The target is a two-component system sensor kinase from Bacteroidales, or possibly just one domain of it. The site is a mostly helical surface where a hydrophobic patch is bordered by polar and charged side chains.

Target sequence: MERSGNFYKAIQLGYILISILIGCMAYNSLYEWQEIEALELGNKKIDELRKEINNINIQMIKFSLLGETILEWNDKDIEHYHARRMAMDSMLCRFKATYPAERIDSVRSLLEDKERQMFQIVRLMDEQQSINPQIRNL

Starting minibinder, 69 residues: SEDDRRAREIEALLKRYVGAKPGDKARADRELAAAGLDPDVRREIGKLPNPDRVAVLAVAIFEFQAIAD

Predicted starting complex, target first:
Amino acid sequence: MERSGNFYKAIQLGYILISILIGCMAYNSLYEWQEIEALELGNKKIDELRKEINNINIQMIKFSLLGETILEWNDKDIEHYHARRMAMDSMLCRFKATYPAERIDSVRSLLEDKERQMFQIVRLMDEQQSINPQIRNL
Amino acid sequence: SEDDRRAREIEALLKRYVGAKPGDKARADRELAAAGLDPDVRREIGKLPNPDRVAVLAVAIFEFQAIAD
Repeated sequence: MERSGNFYKAIQLGYILISILIGCMAYNSLYEWQEIEALELGNKKIDELRKEINNINIQMIKFSLLGETILEWNDKDIEHYHARRMAMDSMLCRFKATYPAERIDSVRSLLEDKERQMFQIVRLMDEQQSINPQIRNL
Repeated sequence: SEDDRRAREIEALLKRYVGAKPGDKARADRELAAAGLDPDVRREIGKLPNPDRVAVLAVAIFEFQAIAD
């Protein structure tokens, strides 16, 4: 009893089933790829924000380093410190268009208050030298 | 408030890192990393000579970490 026709039909059915399975797998892979791309775009935006925050923090730290030599400041150092604060303030103002203005303005106010305190220290040091000039001449 | 507590926590971490002796620096660095500060930022913090002068910086870092959230 020959079953050649059934064997051929079984092979054809197998190819049809494999083709359907491959098509379903391809469809799922494309669908998952599109969702992965959307997540990657969101992660890229978050990574860019993180890089901006890191740069701001680095500039803040460098600015803090300028104040560490206050005891050696002359009039040029006072001008340099103010110029650096104004540059920092301008940078922070640019970020207000994109980020929460209240938090950025809080940082701007802190830097202004710090500068005011630093300049008061310089003035007091100058007054101390003026009041006690004999100590330096002895 | 919770913002004040977070800012003080960051200040304490900065003080420990800046004031840490060389043997303790690695542990203090890991504590800063756990707070979310990237290696470039921590490297710049390590240049600061005086741990007692970090209060304004700590508040500023807190405000920008809050933006990142």

The hydrophobic part of the site includes the target's Ile56, Met60, Ile61, Leu92, Phe95 and Val107, with Arg50, Glu68 and Arg103 supplying charges around it. The binder meets this surface mainly through helix 3, helix 4 and the adjoining loops. Each step makes an edit to the template, meaning the best design so far. All structures here are models, and the effects on binding are estimates that no experiment has tested.

Step 1 is R53K, in the binder loop leading into helix 4, where Arg53 forms a salt bridge with the target's Glu68. The result is a predicted gain, and Lys53 goes into the template. The lysine keeps the positive charge but only grazes Glu68 in this model, so the contacts don't explain the improvement.

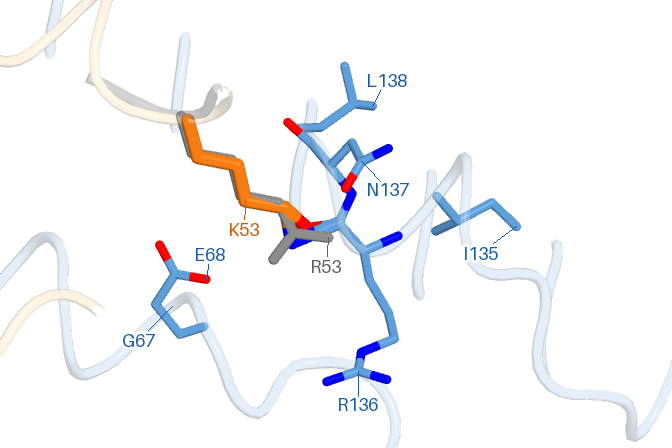
R53K near the target's Gly67 and Glu68, with the old side chain in gray, the new one in orange and target residues in blue. Only one of the repeated predictions is pictured each time, with dashes for its possible hydrogen bonds; the discussion ignores those that don't recur across predictions.

Step 2, F64H, changes a helix 4 phenylalanine that rests against the target's Ile53, Ile56, Met60, Leu92, Phe95 and Val107. This variant is predicted to bind far more weakly, so Phe64 stays. Histidine retains only the contact with Ile53, and the binder's Ala66 also comes away from the target's Arg103. A smaller, polar ring is probably a poor match for such a greasy patch, since its nitrogens give up water without finding good partners.

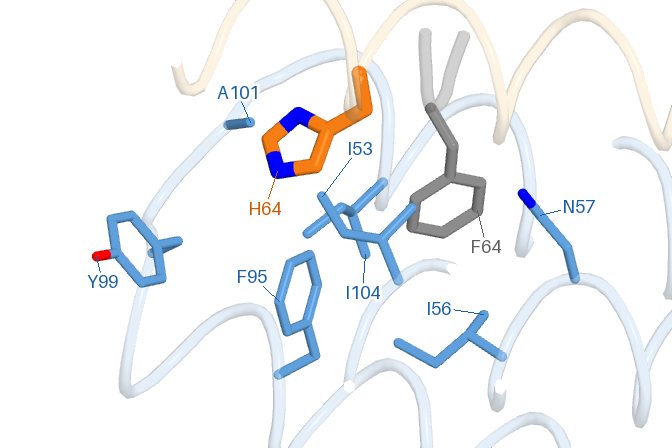
F64H among the target's Ile53, Ile56, Phe95 and Ile104.

In step 3 the edit is V41L, on helix 3, where the valine lies against the target's Asn54 and Asn57. It ranks lower and is dropped. Leucine touches the target's Asn57 and Ile58 instead, and among several changes elsewhere, the binder's Asp38 loses its hydrogen bond to Asn54. The longer side chain may nudge helix 3 out of its close fit with the asparagines.

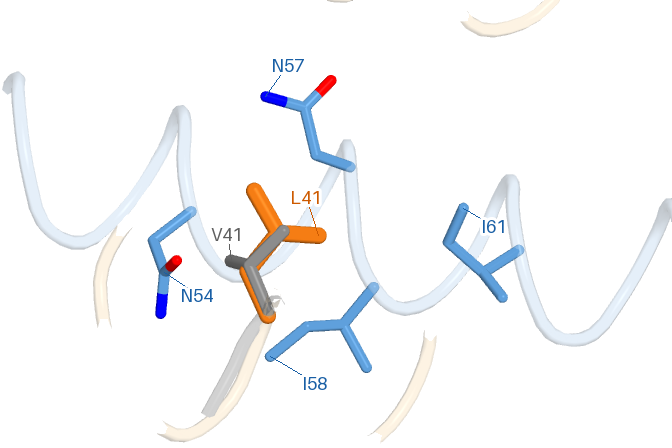
V41L beside the target's Asn54, Asn57, Ile58 and Ile61.

Step 4 makes I67A near the end of helix 4, where the isoleucine contacts the target's Phe95, Ala101, Arg103 and Ile104. The design is predicted to bind more tightly, and the template becomes R53K/I67A. Alanine still reaches Arg103 and Ile104. The binder's Lys53, Leu57 and Ala68 pick up contacts with the target's Glu68, Ser64 and Ile53, respectively, while its Glu63 and Phe64 lose touch with Val107. Removing bulk plausibly lets the helix settle more comfortably along its length.

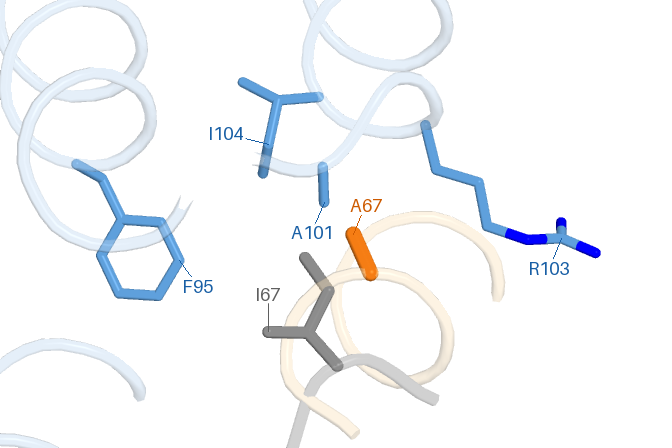
I67A with the target's Phe95, Ala101, Arg103 and Ile104.

Step 5 is K53R, which puts arginine back where the binder's lysine now leans on the target's Glu68. This is a large predicted loss, and Lys53 is kept. The salt bridge returns, but the binder's Val56, Leu57 and Ala67 lose their respective contacts with the target's Leu110, Ser64 and Ile104. Accommodating arginine may cost some packing along helix 4. Both comparisons at this position favor lysine, so a visible salt bridge is not enough to judge an edit by.

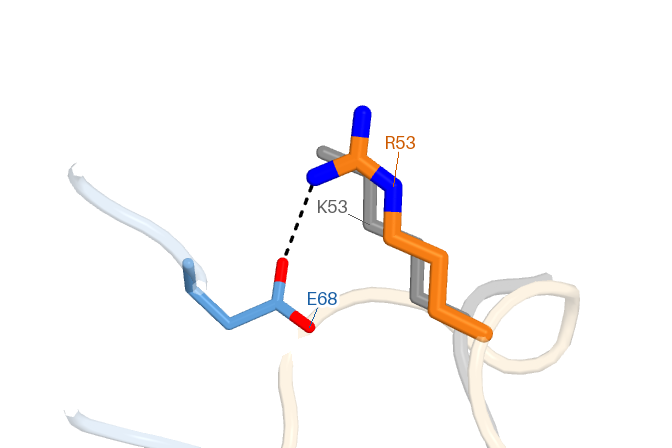
K53R opposite the target's Glu68.

Step 6, L48R, is in the loop after helix 3, where the leucine sits against the target's Ile61, Ser64 and Leu65. The variant is far inferior by the score and is set aside. Arginine keeps those neighbors and adds a hydrogen bond to Ser64 and a salt bridge with the target's Glu68. Meanwhile, the binder's Lys53 and Leu57 lose their contacts with Glu68 and Ser64. The new bonds may simply displace existing interactions while adding the cost of a charge next to hydrophobic side chains.

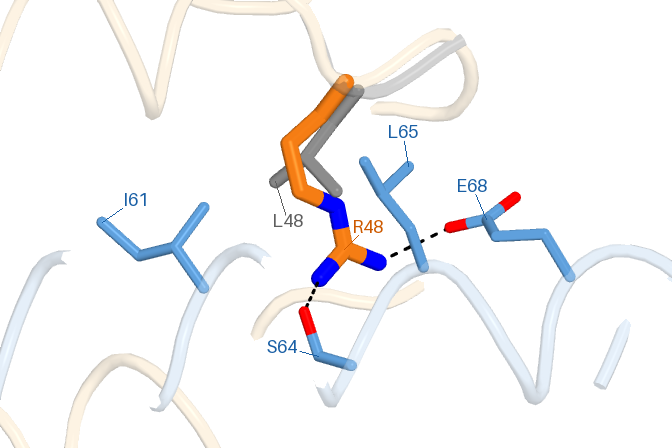
L48R alongside the target's Ile61, Ser64, Leu65 and Glu68.

For step 7 the edit is A68L, at the tip of helix 4, where the binder's alanine touches the target's Ile53. Predicted binding is much worse, so the alanine remains. Leucine extends to the target's Leu49 and Arg50 as well as Ile53, but the binder's Lys53, Leu57 and Ala67 each give up a contact. As step 4 also suggests, bulk at this end of the helix may interfere with how the rest is seated.

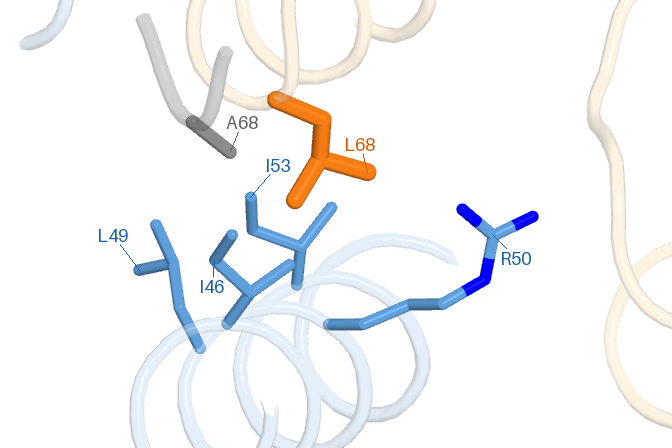
A68L near the target's Ile46, Leu49, Arg50 and Ile53, with the old binder laid onto the new pose.

Step 8 moves to helix 1 with D3P, replacing an aspartate that forms a salt bridge with the target's Arg103. It ranks far lower, and the template keeps Asp3. Proline makes no consistent contact with the target. The missing charge pair is the simplest explanation, though proline could also alter the start of the helix.

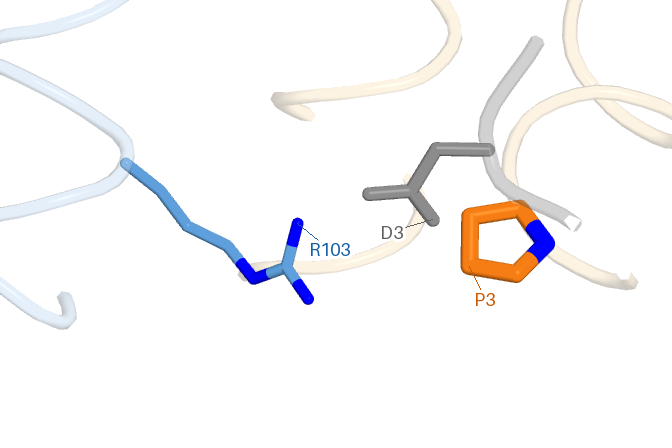
D3P and the target's Arg103.

Step 9, E63P, edits the binder's other salt bridge partner for Arg103, this one within helix 4. The outcome is a large predicted loss, and the edit is discarded. Proline touches the target's Tyr99, the whole binder shifts, and its Ala66 and Ala67 part from Arg103. Besides lacking a charge, proline cannot donate the backbone hydrogen bond that a helix needs, so it probably distorts this central piece of the interface.

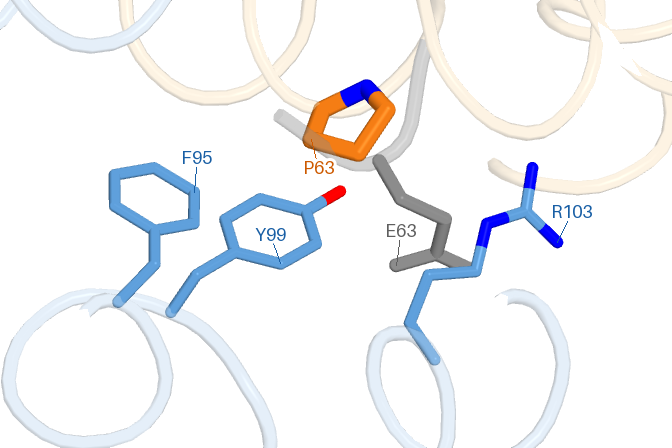
E63P with the target's Phe95, Tyr99 and Arg103, the old binder superimposed on the new pose.

Step 10 is F64M. In the current template, the binder's Phe64 contacts the target's Ile53, Ile56, Met60, Leu92, Phe95 and Ile104. The methionine version is predicted to bind better, making the template R53K/F64M/I67A. Met64 gives up Ile53 and Met60, keeps the others and adds the target's Val107. A flexible nonpolar chain may follow this patch more easily than a rigid ring does. Together with the histidine result, this suggests that the position needs hydrophobicity more than aromaticity.

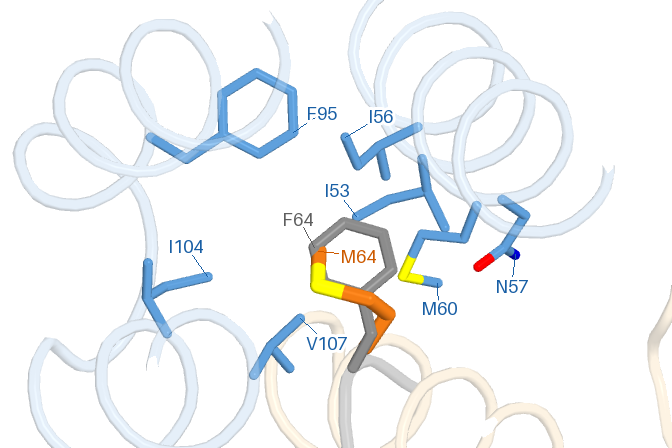
F64M amid the target's Ile53, Ile56, Met60, Phe95, Ile104 and Val107.

In step 11, F62L changes a helix 4 residue that only brushes the target's Arg103. The variant is predicted to bind more weakly, so Phe62 is retained. Leucine has no lasting contact with the target, and the binder's Met64 loses its hold on the target's Leu92 and Phe95. The phenylalanine may therefore work indirectly, supporting the helix in a position that presents Met64 to the patch.

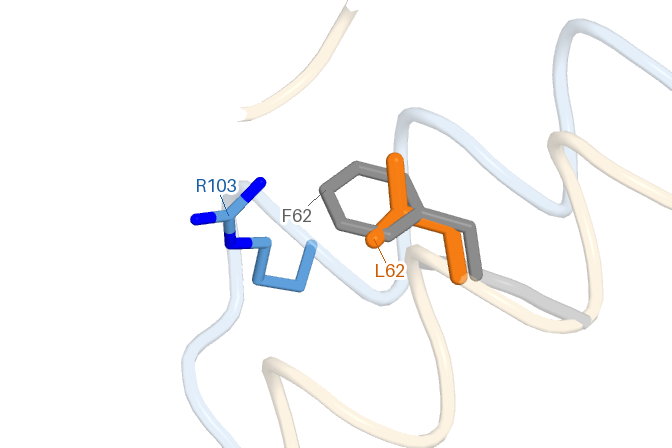
F62L near the target's Arg103.

Step 12 makes E63Q, where the binder's glutamate pairs with the target's Arg103 and lies against Val107. The ranking is essentially unchanged, and Glu63 stays in the template. Glutamine hydrogen bonds to Arg103 and touches the target's Ser106 and Val107. A neutral polar partner apparently suffices, which suggests that the loss with proline owes more to the backbone or the missing polar contact than to charge alone.

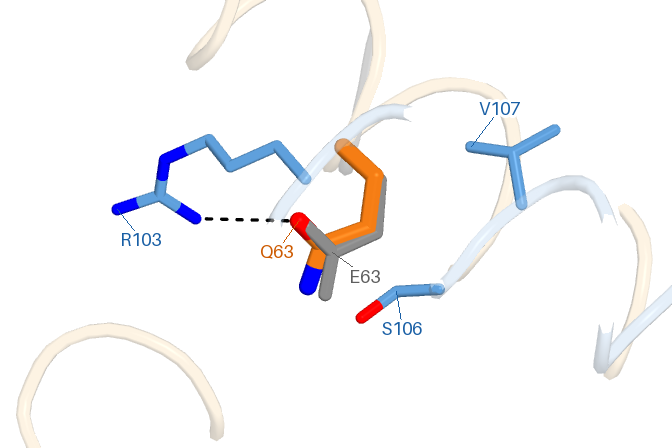
E63Q beside the target's Arg103, Ser106 and Val107.

Step 13 is L57Y, early in helix 4, where the leucine nestles against the target's Met60 and Ile61. It is predicted to bind far worse and is not carried forward. Tyrosine leaves both residues for the target's Ser64, to which it forms a hydrogen bond. The large ring probably doesn't fit the space that leucine fills, and the polar contact seems a poor trade for that packing.

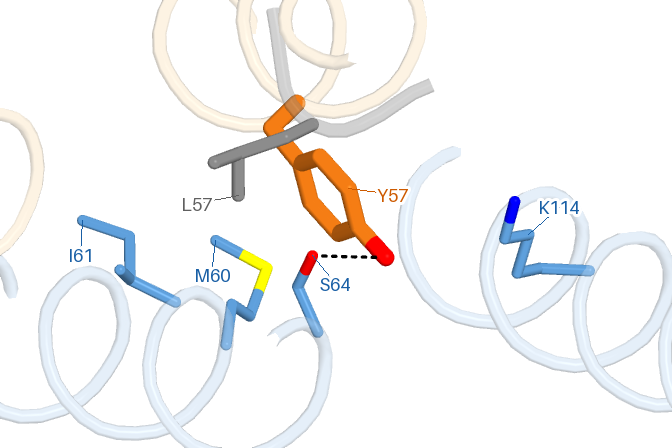
L57Y with the target's Met60, Ile61, Ser64 and Lys114.

Step 14, D40M, replaces a helix 3 aspartate that touches the target's Ile58. Predicted binding is about the same, and the template is left as it is. Methionine touches Ile58 too, while the binder's Asp38 loses its salt bridge with the target's Arg50. Either a more hydrophobic contact offsets that loss, or neither change matters much.

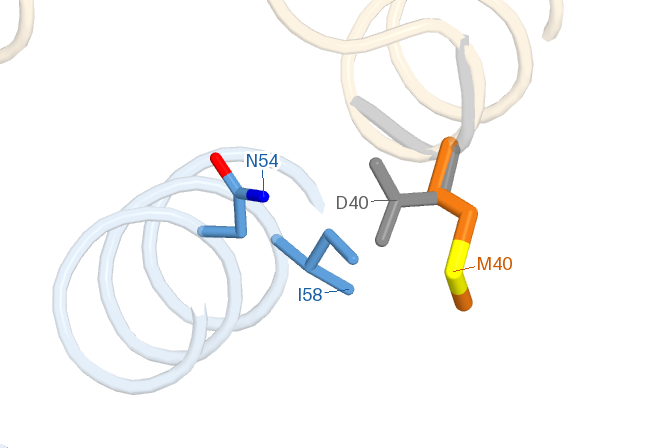
D40M next to the target's Asn54 and Ile58.

In step 15 the edit is V41Y, at the binder valine that sits against the target's Asn54 and Asn57. The design ranks far lower, so Val41 remains. The modeling gives no reliable placement of this binder, leaving no new contacts to interpret. Crowding is a reasonable guess, given that leucine also loses here and tyrosine is larger still.

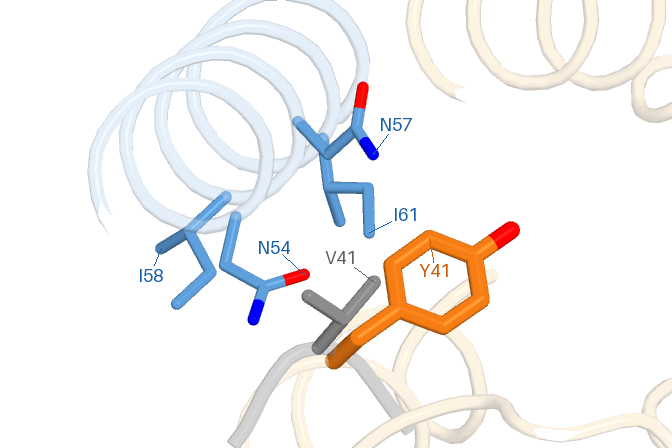
V41Y with the target's Asn54, Asn57, Ile58 and Ile61.

Step 16 is L57H, again replacing the binder leucine that contacts the target's Met60 and Ile61. It brings a large predicted loss, and Leu57 stays. Histidine keeps both contacts and adds a hydrogen bond to the target's Ser64, but the binder's Val59, Glu63 and Met64 lose touch with the target's Leu110, Val107 and Leu92, respectively. Since both polar rings bond to Ser64 and both fare badly, this spot likely prefers leucine's shape and nonpolar surface.

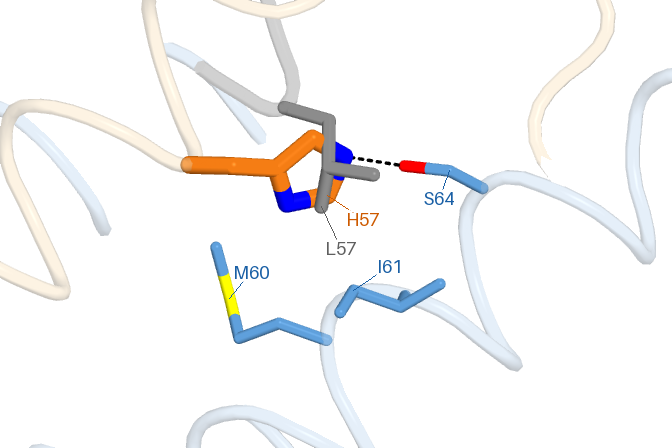
L57H against the target's Met60, Ile61 and Ser64.

The best design of the series is R53K/F64M/I67A, which ranks far higher than the start and has a confidently predicted interface.

Its sequence: SEDDRRAREIEALLKRYVGAKPGDKARADRELAAAGLDPDVRREIGKLPNPDKVAVLAVAIFEMQAAAD

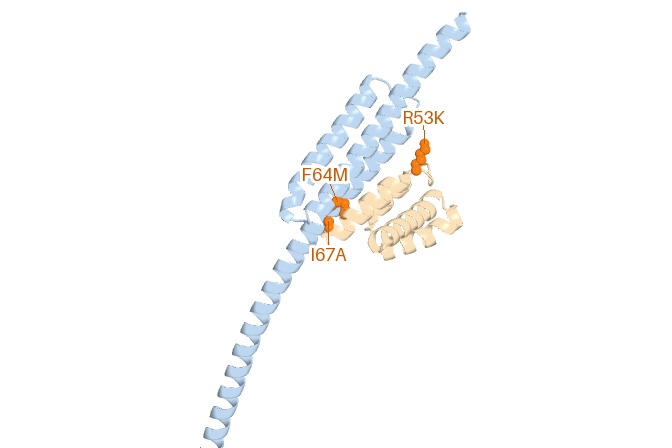
The whole final complex, with the target in pale blue, the binder in pale orange and the R53K/F64M/I67A side chains as orange spheres.

Against this target, the predictions favor a nonpolar core on binder helix 4, with leucine at position 57 against the target's Met60 and Ile61, and methionine at 64 against Ile56, Leu92, Phe95, Ile104 and Val107. Elsewhere on the binder they favor a compact valine at 41, leucine at 48, small alanines at 67 and 68, and phenylalanine at 62, probably as a support.

Around that core, the best model pairs the binder's Asp3 and Glu63 with the target's Arg103, Asp38 with the target's Arg50, and Lys53 with the target's Glu68, all through salt bridges. Lysine is preferred to arginine at binder position 53, while glutamine at 63 and methionine at 40 are tolerated. The predictions argue against extra bulk at binder positions 41, 67 and 68, polar rings at 57 and 64, arginine at 48, and proline at 3 or 63. In these models, an added hydrogen bond or salt bridge does not make up for disturbed packing.